The target is a PknH-like extracellular domain-containing protein from Micromonospora.

Target sequence: MRTKTGHEANLRVEASTPATAEEAASLYRGTRQATGMASAGPVAGVGEEAEAFTKQSTPGFKYAEYMVHSRTGNLVVKVWLAVGGDSFTPTETLAARAVAILSATRSAVPVA

Starting nanobody, numbered sequentially along the chain: QVQLQESGGGLVQSGGSLRLSCAASRNISSFLYMGWYRQAPGNQRELVASINIGGRTKYVDSVKGRFTISRDIAENTVYLQMNSLNPEDTAVYYCKGTEPRRFSLYDYWGKGTQVTVSS

In silico complex, binder last:
């Protein structure tokens, strides 16, 4: 997907409902431990726990990645966004987009 | 898992040309970008050229006008045409491909191909 400014955007979304809250907590911690991205801190208002991560890279183009994940009970939602172009997309722009998608995804999962 | 295989390296006299190929084991249309890097003895590996999913290219200044990166999506191959070679271009050339995988950008590297430019 190409943005109006010539930037290329890539998006991945996953919602998981393991059988137990303990399994969901394990999934959440596993994501934190497995990421090679730098912590951008907790994210309020999108779950019982939520945390974001960022990374920048320069393979001739300037790529900025943002990943946010949340857990509420046995629901885990992960959103990853990467945007590349001639300049780095600001982290706050990526965050706003990713968090909005995460919130929408949480709302779409039926309440048990 | 993607395997990248470089070919086309070798010995060439100054002023000559070489064409490097990087064949991917699967469809390269999923790569956000692919590129060529080189590493000469005693130096850090440096970017030479890259091409993104939209077909835009970037070059390091020292190769502009002499090197051309291109791709053939149908053949899953990226090329580096190298013209007007000089001894300072002597290096191992590596192909790199990068794609979204899970929740990160994941890099795939080839094993490298030696380019030697004699004076």

All structures and mutational effects described here come from computation, not from experiment.

The Y33F/S50R mutant is expected to be a much weaker binder than the starting nanobody, which remains the template. In the template, Tyr33 rests against target Pro59 and Tyr63, and Ser50 hydrogen-bonds to the Pro59 backbone. The mutant cannot be placed reliably on the target. Arginine may be too bulky here, but its effect is not separable from removal of the tyrosine hydroxyl.

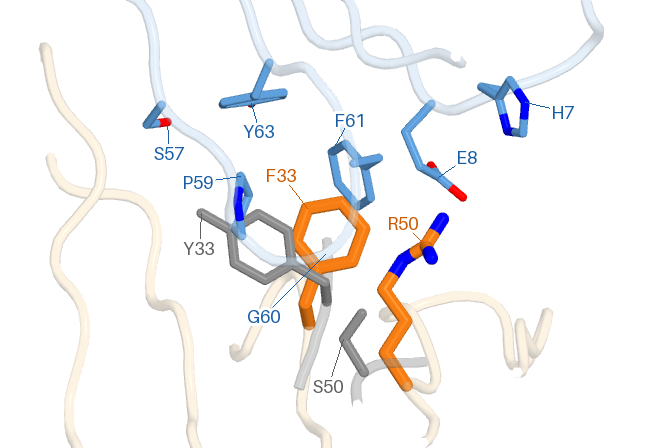
Y33F/S50R near target Pro59, Gly60, Phe61 and Tyr63, with old side chains gray, new ones orange and target residues blue. The close-ups each come from a single predicted structure, whose polar contacts are dashed; the text counts only contacts that most of the models share.

G54E/R102G is predicted to strengthen binding and becomes the template. Position 54 trades a backbone hydrogen bond to target Glu8 for a salt bridge with target Arg2, although the new carboxylate lies near the like-charged Glu8. Residue 102 only grazes target Arg12 before and after, and binder Phe103 loses contact with target Met67. The gain could reflect the salt bridge, removal of a positive charge near Arg12, or both.

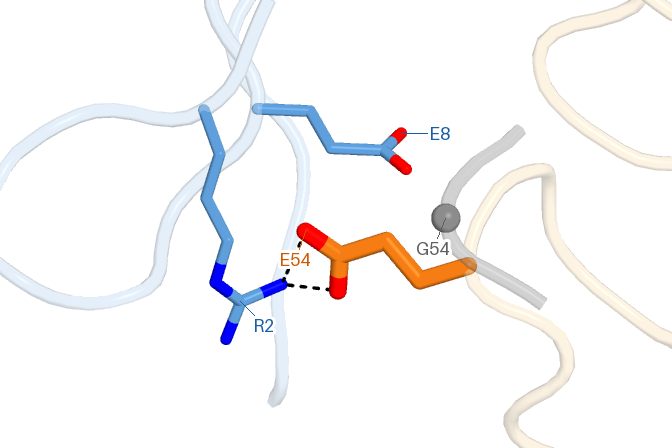
G54E beside target Arg2 and Glu8.

L32G/G102L greatly weakens predicted binding, leaving no dependable model of the complex. Glycine removes the side chain with which binder Leu32 meets target Asn10 and Tyr63, while leucine at 102 may restrict the CDR3 backbone. Either could be responsible.

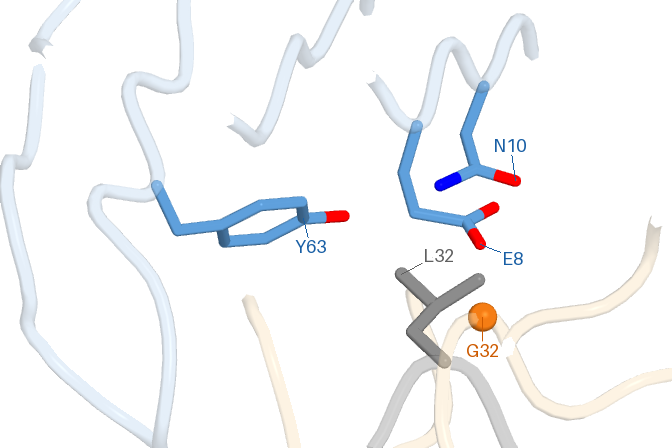
L32G with target Glu8, Asn10 and Tyr63.

For K96D/F103Y, much weaker binding is expected, and the binding mode is uncertain. Binder Lys96 only brushes target Pro59, whereas Phe103 lies against target Arg12, Glu14, Lys78 and Trp80, its backbone hydrogen-bonded to Trp80. The added hydroxyl may fit poorly there, or the charge reversal may disturb the base of CDR3.

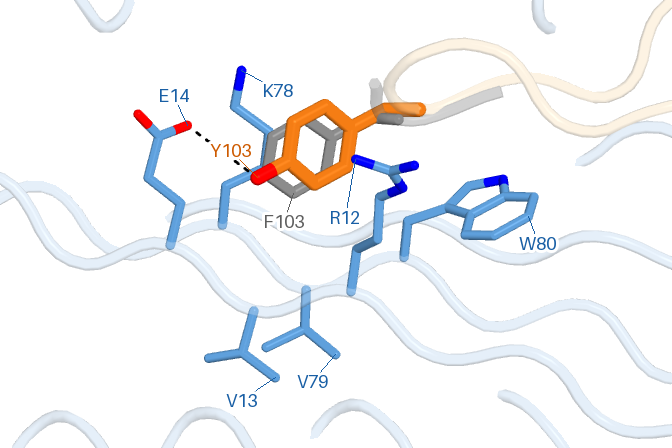
F103Y among target Arg12, Glu14, Lys78 and Trp80.

The single mutant F103W is expected to be a stronger binder and is adopted as the template. The indole keeps the phenyl ring's neighbours and also reaches target Thr35 and Met67, suggesting that it fills the site more completely. Its backbone hydrogen bond moves from target Trp80 to Thr35. Nearby, binder Gly102 and Leu105 gain backbone hydrogen bonds to target Arg12 and Lys55, respectively, and binder Ser104 meets target Met37.

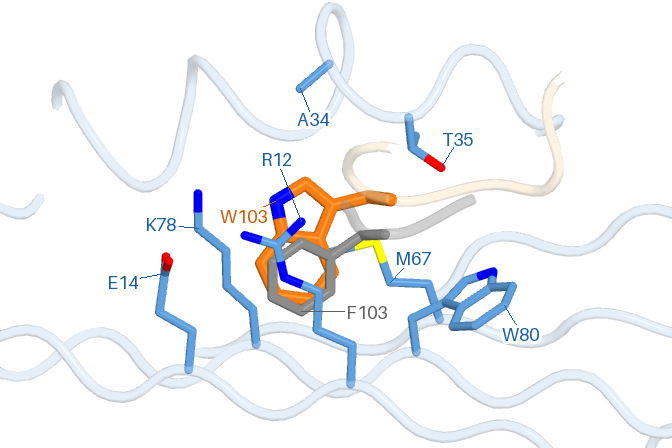
F103W among target Arg12, Glu14, Thr35, Met67, Lys78 and Trp80.

S50I/W103K is predicted to weaken binding sharply, and no reliable complex emerges. Isoleucine lacks the hydroxyl that binder Ser50 offers the target Pro59 backbone. Lysine at 103 gives up the broad aromatic surface and would bring positive charge near target Arg12 and Lys78, so both mutations plausibly contribute.

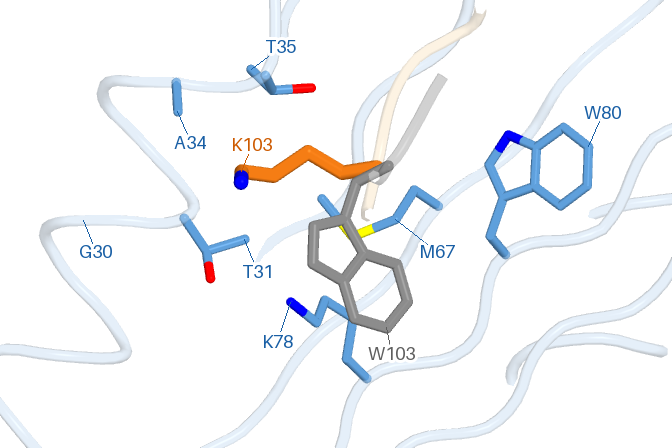
W103K with target Thr35, Met67, Lys78 and Trp80.

A much weaker binder is also expected from L32V/W103M, whose position on the target is unresolved. Valine shortens the side chain that touches target Asn10, and flexible methionine, though hydrophobic, probably cannot reproduce the flat face of the indole.

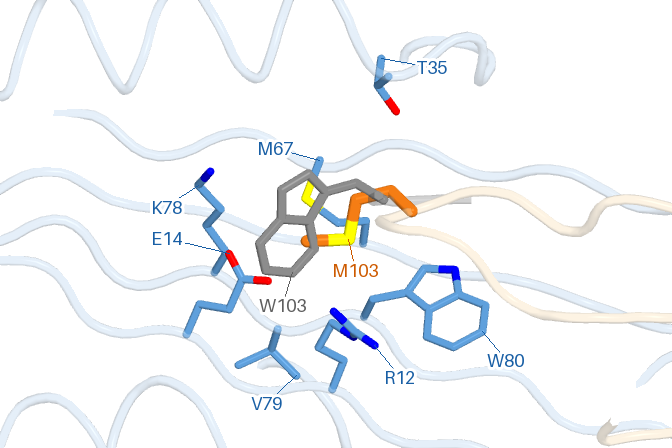
W103M among target Arg12, Glu14, Thr35, Met67, Lys78 and Trp80.

L32V alone is predicted to weaken binding greatly, again without a trustworthy complex. The preceding loss therefore need not come from W103M. In this template, the shorter, β-branched valine may fail to match leucine's reach toward target Asn10.

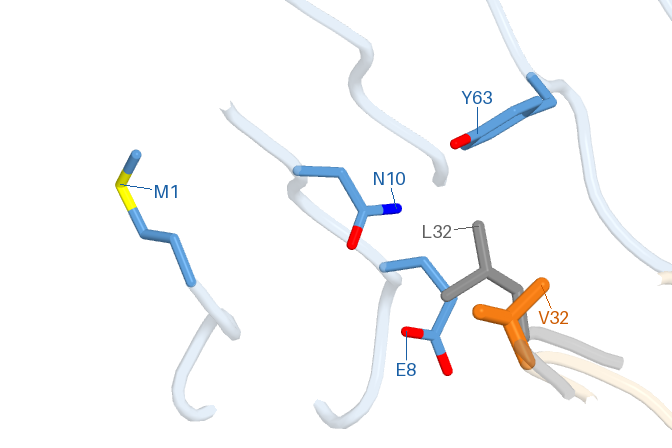
L32V near target Glu8, Asn10 and Tyr63.

W103F/S104G is expected to be a weaker binder. Phe103 retains most of the tryptophan's partners but loses target Thr35. Gly104 gives up serine's hydrogen bond to the Thr35 backbone and its contact with target Met37. The backbone bonds from binder Gly102 to target Arg12 and from binder Leu105 to target Lys55 also disappear, undoing the network that arrives with F103W.

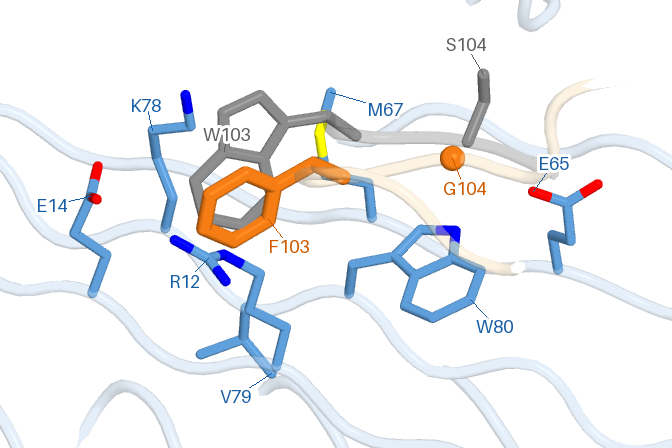
W103F/S104G with target Arg12, Glu14, Glu65, Met67, Lys78 and Trp80.

With E54N/T57V, predicted binding is much weaker. The local contacts explain little: binder Glu54 has no persistent partner in the current template, Asn54 scarcely reaches target Glu8, and position 57 loses only a marginal contact with target Phe61. Binder Ser50 does lose its hydrogen bond to the target Pro59 backbone, which may indicate an indirect disturbance of CDR2.

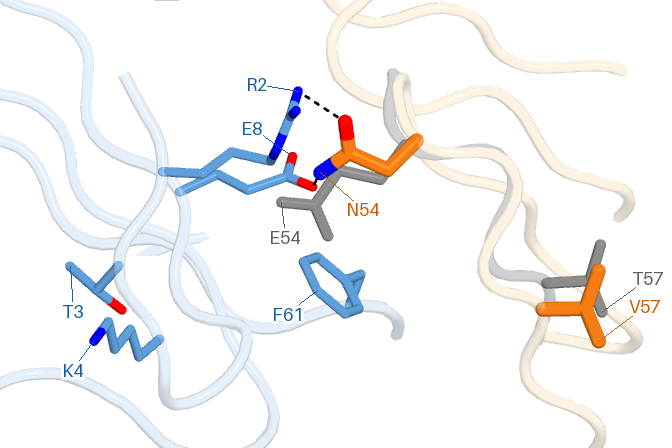
E54N/T57V near target Arg2, Glu8 and Phe61.

Y33W is predicted to weaken binding severely, and the mutant has no well-defined placement. Binder Tyr33 sits against target Pro59 and Tyr63, where there is probably too little room for a larger ring system.

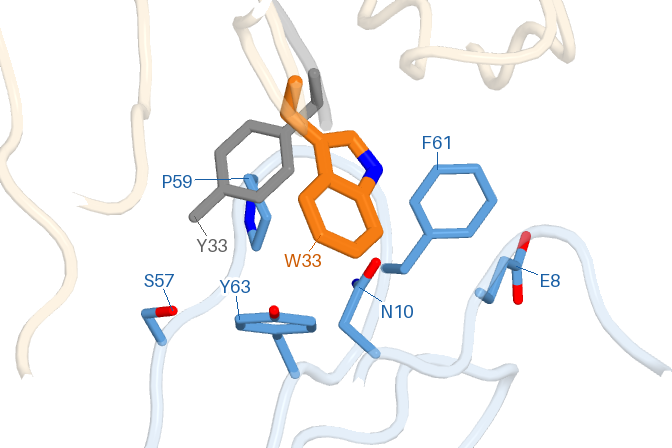
Y33W beside target Pro59, Phe61 and Tyr63.

The K58L mutant is expected to bind more weakly. Leucine preserves the packing against target Gly60 and Phe61 but cannot form lysine's salt bridge with target Asp86. New contacts from binder Leu32 to target Tyr63 and from binder Ser50 to target Phe61 do not compensate, suggesting that the charge matters.

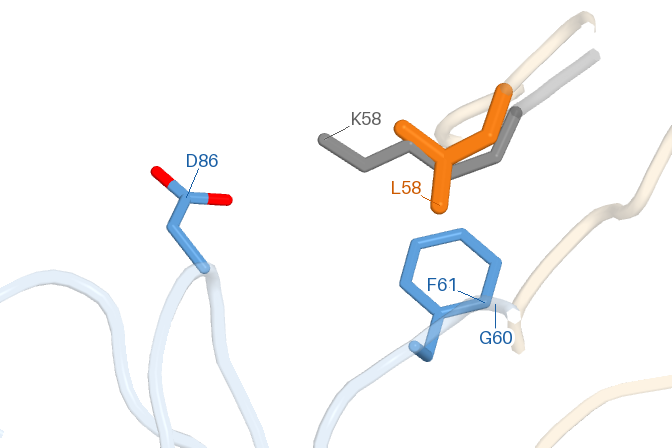
K58L with target Gly60, Phe61 and Asp86.

L32I/W103F is expected to be a far weaker binder and yields no credible complex. Like valine, isoleucine puts a β-branch opposite target Asn10, while the smaller ring at 103 may forfeit contact with target Thr35. Their separate shares are unknown.

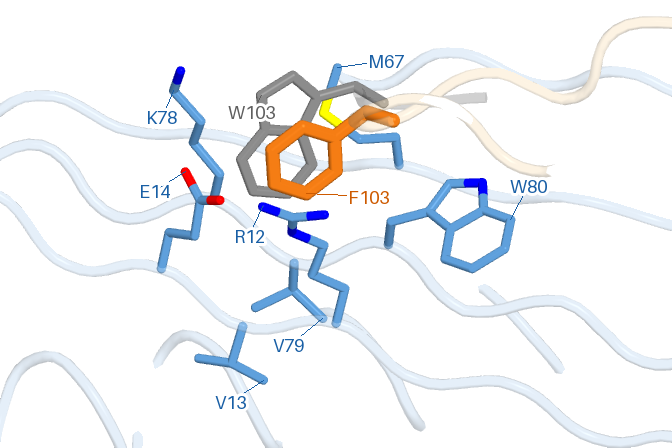
W103F among target Arg12, Glu14, Met67, Lys78 and Trp80.

L32V/E54G is predicted to weaken binding, though less than L32V alone. Residue 32 moves from target Asn10 to Tyr63, making both a packing contact and a backbone hydrogen bond, and the Gly54 backbone again bonds to target Glu8. Binder Tyr33 and Leu105 gain contacts, while Leu47, Ser50 and Lys58 lose theirs with target Pro59 or Gly60. Glycine may permit a shifted fit that partly accommodates valine.

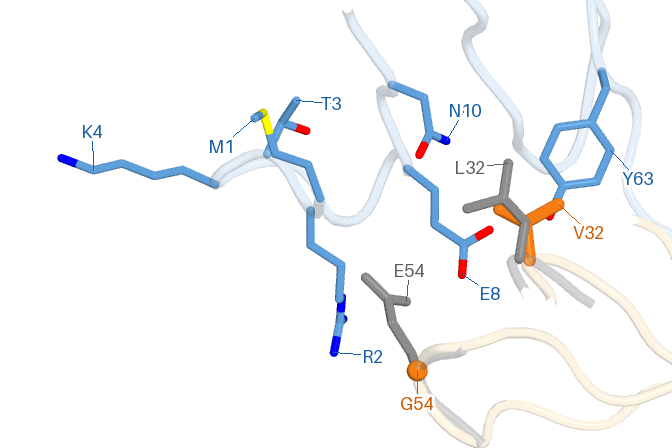
L32V/E54G near target Arg2, Glu8, Asn10 and Tyr63.

Y33V/E54N is predicted to strengthen binding and becomes the template. Val33 keeps tyrosine's contacts with target Pro59 and Tyr63 and adds Phe61, while Asn54, replacing an unpartnered glutamate, lies against target Arg2. Binder Leu32 regains target Tyr63, and both the packing of binder Leu47 and the hydrogen bond of Ser50 shift from target Pro59 to Gly60, which binder Lys58 no longer touches. A smaller residue at 33 may let this target loop settle better, but neither mutation is tested alone.

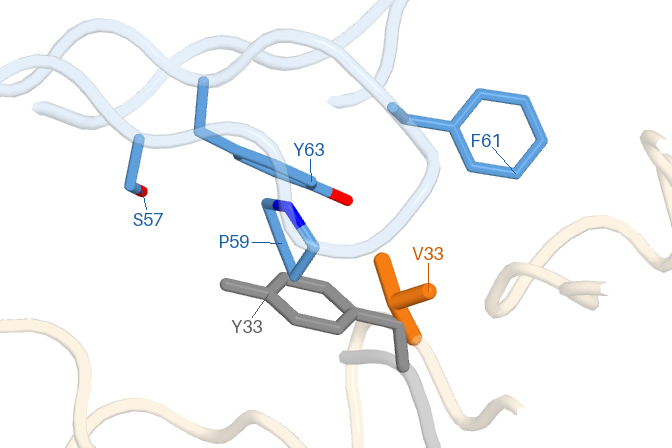
Y33V beside target Ser57, Pro59, Phe61 and Tyr63.

S50P/L105Q is expected to be a much weaker binder and is not retained. Pro50 touches target Gly60 and Phe61 but lacks serine's hydrogen bond to the Gly60 backbone, which binder Lys58 now makes. Binder Val33 and Leu47 lose contact with target Tyr63 and Gly60, respectively. Gln105 keeps all of leucine's partners, so the contacts reveal no cost there, although a polar amide may suit target Tyr63 and Trp80 less well.

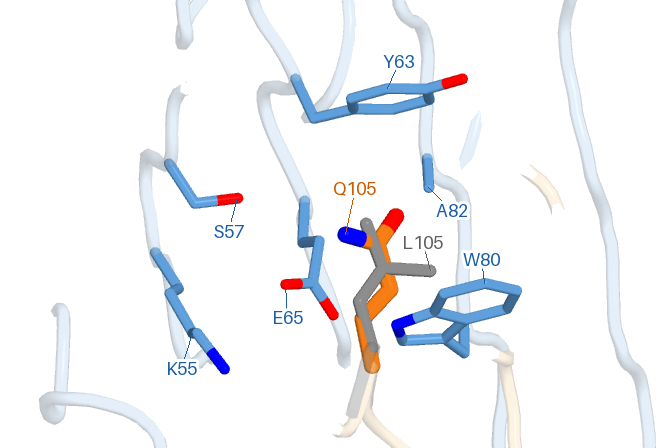
L105Q with target Lys55, Tyr63, Glu65 and Trp80.

The best design carries Y33V/G54N/R102G/F103W relative to the starting nanobody. It is expected to be a much stronger binder, and its interface is modelled with confidence.

Final sequence: QVQLQESGGGLVQSGGSLRLSCAASRNISSFLVMGWYRQAPGNQRELVASININGRTKYVDSVKGRFTISRDIAENTVYLQMNSLNPEDTAVYYCKGTEPRGWSLYDYWGKGTQVTVSS

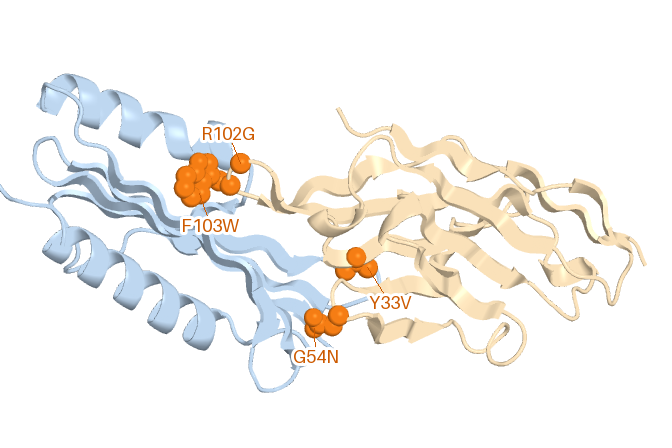
The final complex, with the target pale blue, the binder pale orange and the side chains that differ from the start as orange spheres.

The predictions favor a binder that covers two patches on this target. Around target Trp80, CDR3 does best with a large aromatic residue at 103, where tryptophan extends to target Thr35 and Met67. It is supported by binder Pro100, Ser104 and hydrophobic Leu105, and by backbone hydrogen bonds from positions 102, 103 and 105. Around target Pro59 to Tyr63, the favored binder combination is leucine at 32, compact valine at 33, a small hydrogen-bond donor at 50, and positively charged Lys58, which joins Arg56 in pairing with target Asp86. Position 54 shows no clear preference independent of its accompanying mutations.

Single mutants argue against valine at 32, tryptophan at 33 and loss of the charge at 58. With less certainty, because the evidence comes from double mutants, the predictions also disfavor replacing binder Ser50 or Thr57, reversing the charge at 96, and placing a nonaromatic residue at 103.